Minibinder variants against an N-acetyltransferase domain-containing protein

The starting design was a 63-residue minibinder that lay against its target with three helices and a C-terminal loop. The target was an N-acetyltransferase domain-containing protein from the Terrabacteria group. All structures and changes in binding were computed, not measured.

Target sequence: MPIAVRFVPLPPRALEALLADDLETARTITGVRLTDWFLSDEITWLWRMRLDQIAGDPRAADWIARAAVSVPDEVVVGAGGFHGPPDEAGMVEIGYSTDPAHRRRGYARAMVTELLRWAATEPSVRTVRATISPDNKPSLATIAGFGFAHVGEQWDDVDGTELIYERPPLQA

Starting design: MLNKNGQPPPAITAEEIEAIREYAEARGLSKQIFYQLVYAVAREQAERNPDLSEKPLYRLKLD

The binder's first helix placed Ile17 and Arg21 against a target loop at Asp157 and Val158. Its second helix ran between that loop and the target helix bearing Trp45, Arg48, Met49 and Asp52. Binder Tyr58, in the third helix, rested on the same target helix, and the tail reached target Ser97 and Thr131. Every mutation below was made in the binder.

The first design combined Y35K and R59Y and was strongly favored by the calculation. Tyr35 had hydrogen bonded to target Asp159; lysine formed a salt bridge there while still lying against target Trp45 and Val158. Position 59 only grazed the target before and after, and binder Leu62 gained contact with target Trp37. The charge pair was a plausible cause, although this design did not separate the mutations. Both were carried into the running best.

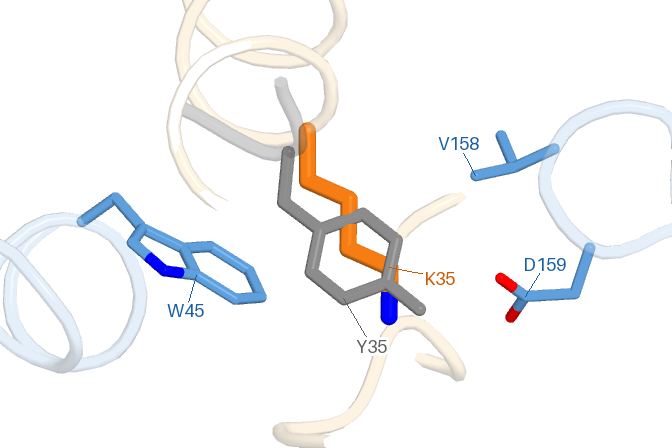
Y35K beside target Trp45, Val158 and Asp159, with the old side chain in gray, the new one in orange and target residues in blue. Dashes in these pictures mark polar contacts in a single prediction; the text goes by what most predictions agree on, which may be fewer bonds.

With K35T and E54D, predicted binding was greatly reduced, and neither was kept. The binder could not be placed reliably. Threonine cannot reproduce the salt bridge to target Asp159, and aspartate retains the negative charge that had sat near target Asp52, but either mutation could have been responsible.

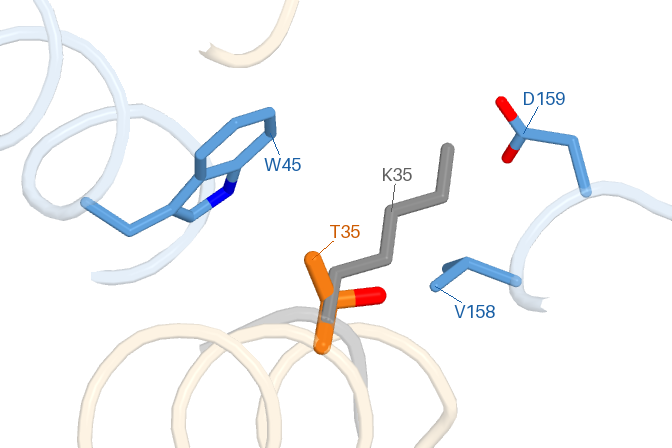
K35T with target Trp45, Val158 and Asp159.

The reversion K35Y was predicted to be deleterious. A hydrogen bond replaced the salt bridge to target Asp159, position 35 lost its packing against target Trp45, and binder Leu62 left target Trp37. Lysine stayed, apparently suiting a site that offers nonpolar surface along the side chain and a carboxylate at its tip.

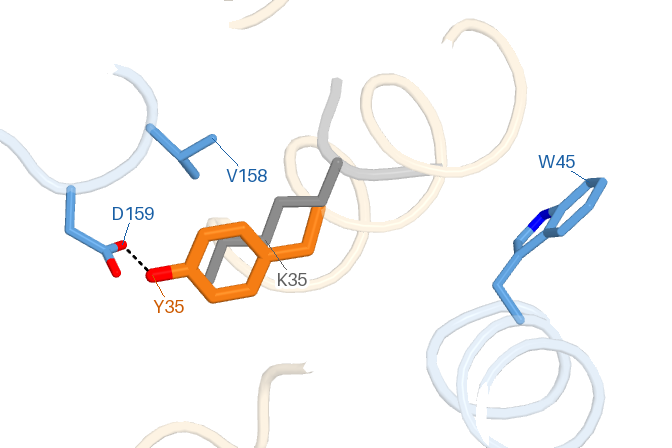
K35Y with target Trp45, Val158 and Asp159.

Y39I made the design far less likely to bind, by the model, and was dropped. In the second helix, Tyr39 had lain against target Arg48 and Met49 and hydrogen bonded to Asp52. No dependable pose emerged with isoleucine, possibly because it lacks both the ring's reach and the hydroxyl.

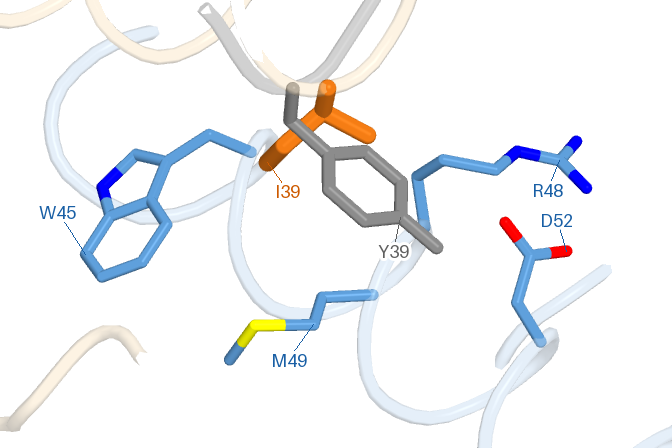
Y39I among target Trp45, Arg48, Met49 and Asp52.

The calculation strongly disfavored R21M, so the running best stood. Arg21 had hydrogen bonded to the target backbone at Asp157 and Val158, which a methionine side chain cannot do in the same way. The variant's placement was uncertain, suggesting that the arginine helped anchor the first helix.

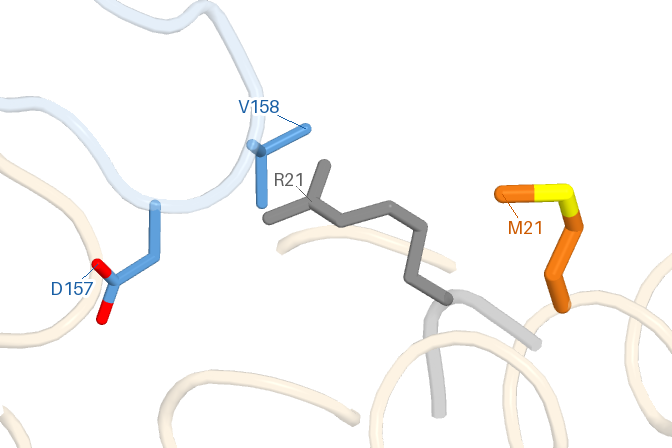
R21M beside target Asp157 and Val158.

F34E and V38I together sharply reduced predicted binding and were discarded. Phe34 had rested on target Val158, with Val38 at the edge of contact, and the variant gave no trustworthy complex. A carboxylate may be unwelcome beside a valine flanked by aspartates, though crowding by the larger isoleucine could also have contributed.

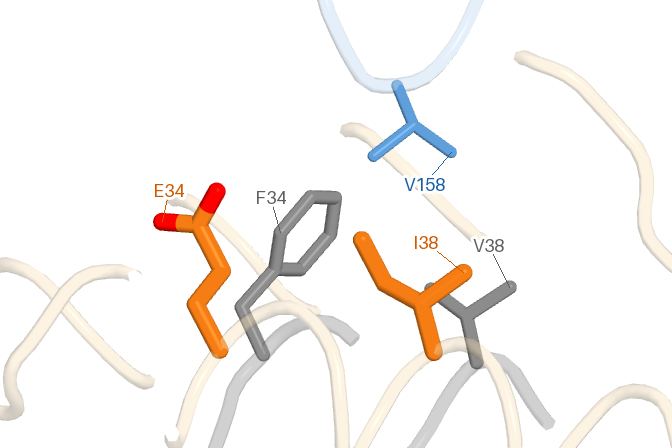
F34E and V38I near target Val158.

The pair Q32M and F34M was predicted to be neutral. Met32 kept the glutamine's contact with target Glu42 and added Trp45, whereas Met34 largely withdrew from target Val158. Binder Lys61 gained target His83, and binder Leu62 lost target Trp37. Gains and losses may have cancelled, and the running best did not change.

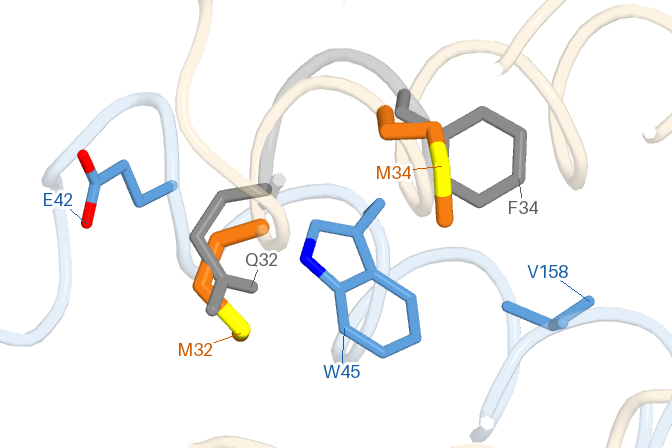
Q32M and F34M with target Glu42, Trp45 and Val158.

Q36G greatly improved predicted binding and joined the running best. Gln36 had packed against target Trp45, which glycine hardly reached. Elsewhere, binder Gln32 gained a backbone hydrogen bond to that tryptophan, binder Ala14 met target Asp157, and binder Lys61 met target His83. Glycine usually costs helix stability, but removing this side chain may have let the binder settle more closely around the indole ring.

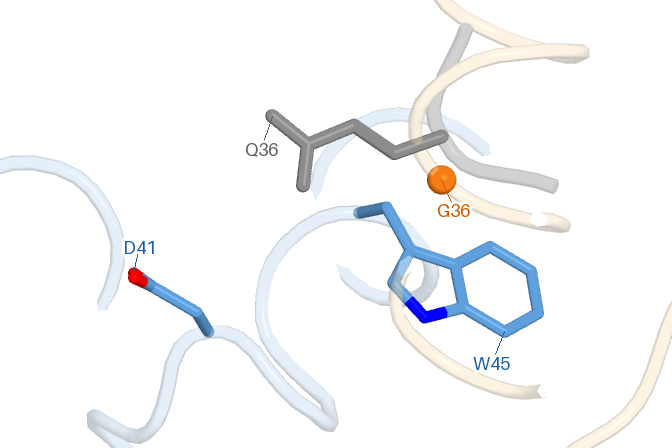
Q36G beside target Asp41 and Trp45.

Predicted binding was essentially unchanged by D63N, at the C-terminus. Aspartate had only brushed target Ser97 and Asn136, while asparagine hydrogen bonded to Ser97. Perhaps offsetting this, binder Ala14 left target Asp157 and binder Lys61 lost its hydrogen bond to the backbone of target Thr131. The mutation was not kept.

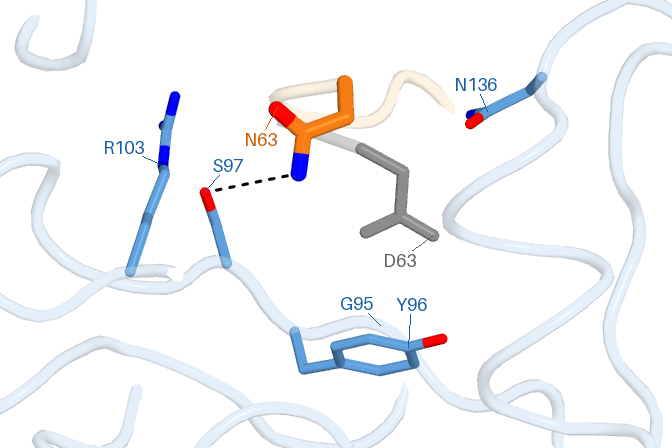
D63N with target Gly95, Tyr96, Ser97, Arg103 and Asn136.

A design carrying F34V and R43E was disfavored by the calculation and set aside. Valine failed to maintain the phenylalanine's contact with target Val158. Glu43 still lay against target Arg48, but the arginine's salt bridge to target Asp52 became a meeting of negative charges. The contact of binder Ala14 with target Asp157 also went, as did the bond from binder Lys61 to the target Thr131 backbone. Lost packing, repulsion or both could explain the result.

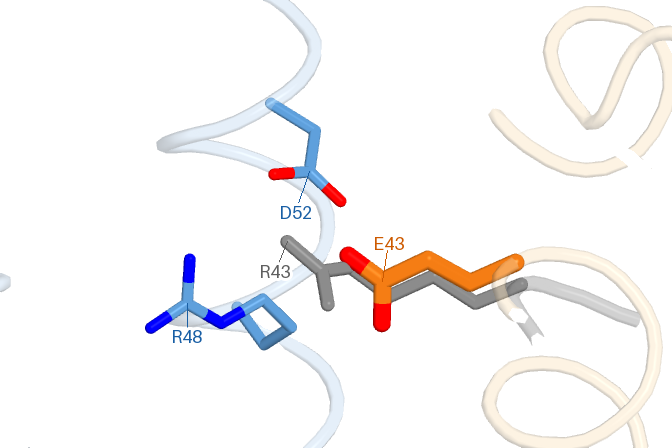
R43E beside target Arg48 and Asp52.

Y59R, which restored the starting residue, was predicted to be beneficial. In the running best, Tyr59 had come to pack against target Asp156 and hydrogen bond to it. Arginine instead formed salt bridges with target Asp156 and Glu162, probably a better match for this acidic patch, and was carried forward. It had made little contact in the starting design, so its value may have depended on the other mutations.

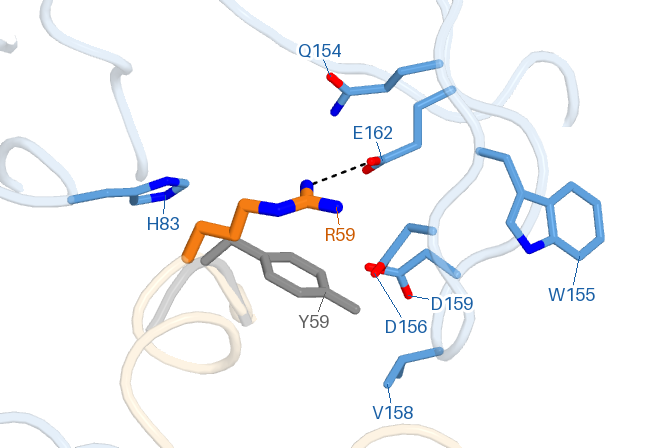
Y59R with target residues including His83, Asp156, Asp159 and Glu162.

By the model, Y58F left the design about as likely to bind as before. Both rings lay against target Met49 and Gln53, and the backbone hydrogen bond to target Arg50 persisted. The hydroxyl therefore seemed dispensable, though the running best retained tyrosine.

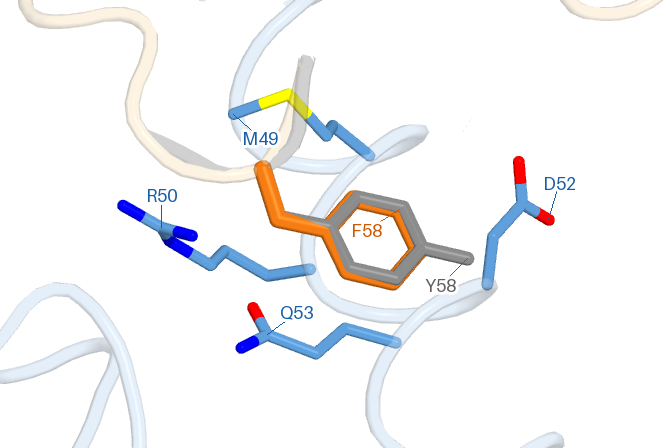
Y58F among target Met49, Arg50, Asp52 and Gln53.

D63N, now made alongside Arg59, was again predicted to be neutral and was left out. A marginal contact with target Ser97 gave way to a hydrogen bond with the backbone of target Tyr96. Such a bond at a chain end may gain little over bonding to water.

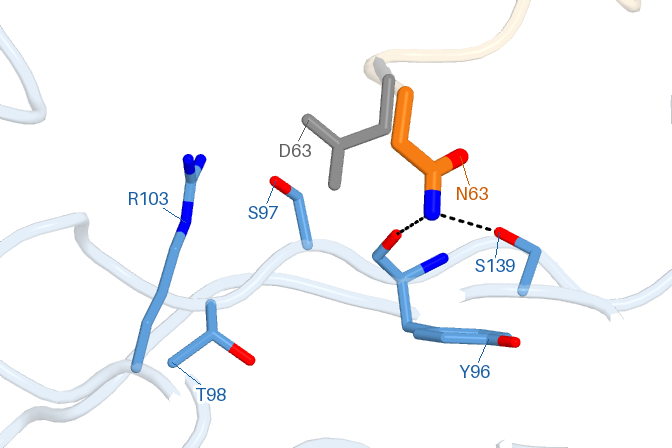
D63N with target Tyr96, Ser97, Thr98, Arg103 and Ser139.

Q32F was predicted to be strongly deleterious, and glutamine was retained. Gln32 had contacted target Glu42 and made a backbone hydrogen bond to target Trp45; the variant had no well-defined placement. Since flexible methionine had been tolerated in an earlier pair, the rigid ring may have been too bulky, although that pair preceded Q36G.

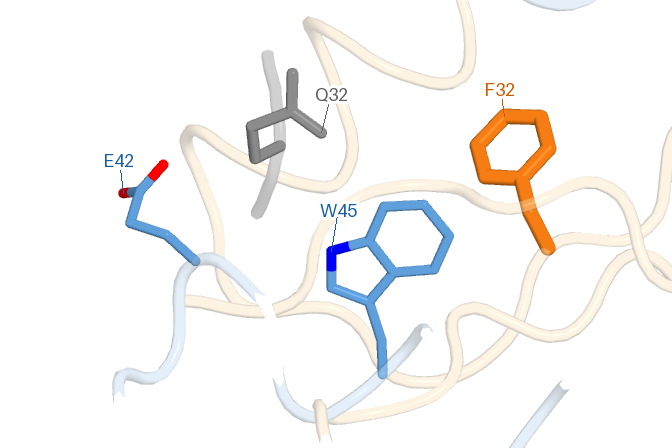
Q32F superimposed on the earlier design's pose, with target Glu42 and Trp45.

In the tail, L60V reduced predicted binding and was not adopted. Leucine had spanned target Trp45, Met49 and Val158, whereas valine no longer reached Met49. The shorter side chain probably left this nonpolar site underfilled.

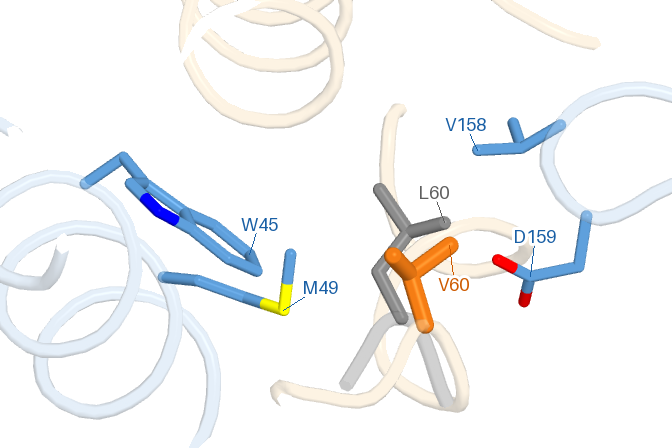
L60V among target Trp45, Met49, Val158 and Asp159.

L57I was heavily disfavored by the calculation, so leucine remained. Both isomers only skimmed target Met49 and Val158. Binder Leu62 lost target Trp37, but that had also happened in a neutral design, so the contacts did not explain the drop. Branching near the backbone might have disturbed the third helix.

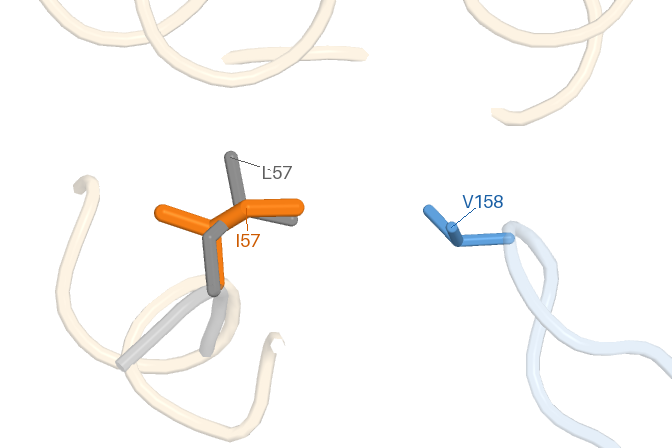
L57I near target Val158.

The best design overall was the running best after Y59R. It differed from the start only by Y35K and Q36G, and its predicted binding was greatly improved, with a confidently modelled interface.

Final design: MLNKNGQPPPAITAEEIEAIREYAEARGLSKQIFKGLVYAVAREQAERNPDLSEKPLYRLKLD

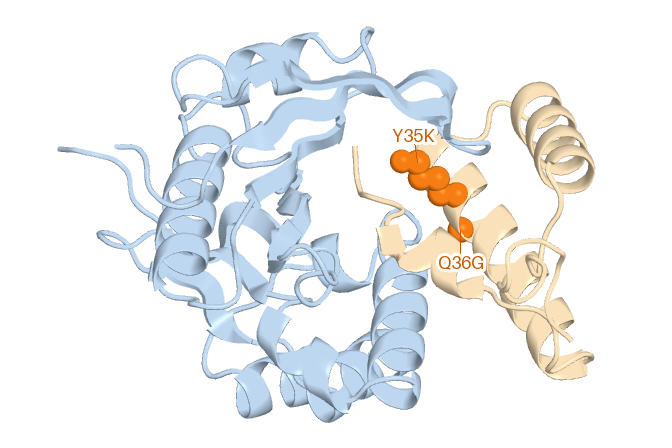
The final complex, with the target in pale blue, the binder in pale orange and the Y35K and Q36G sites as orange spheres.

The predictions favored a binder that met the target's acidic residues with long, positively charged side chains: Lys35 for target Asp159, Arg59 for target Asp156 and Glu162, and probably Arg43 for target Asp52. They also favored hydrogen bond donors at binder positions 21 and 39, namely arginine for the target loop's backbone and tyrosine for target Asp52. Around target Trp45, Met49 and Val158, the preferred binder residues were glycine at 36, leucine at 57 and 60, and probably a large nonpolar residue at 34. Either tyrosine or phenylalanine served at 58, and either aspartate or asparagine at 63.

The calculation argued against phenylalanine at binder position 32, methionine at 21, and the beta-branched replacements tried at 39, 57 and 60. Glutamate at 34 or 43, valine at 34 and threonine at 35 also appeared in disfavored designs, though each was tested only alongside another mutation.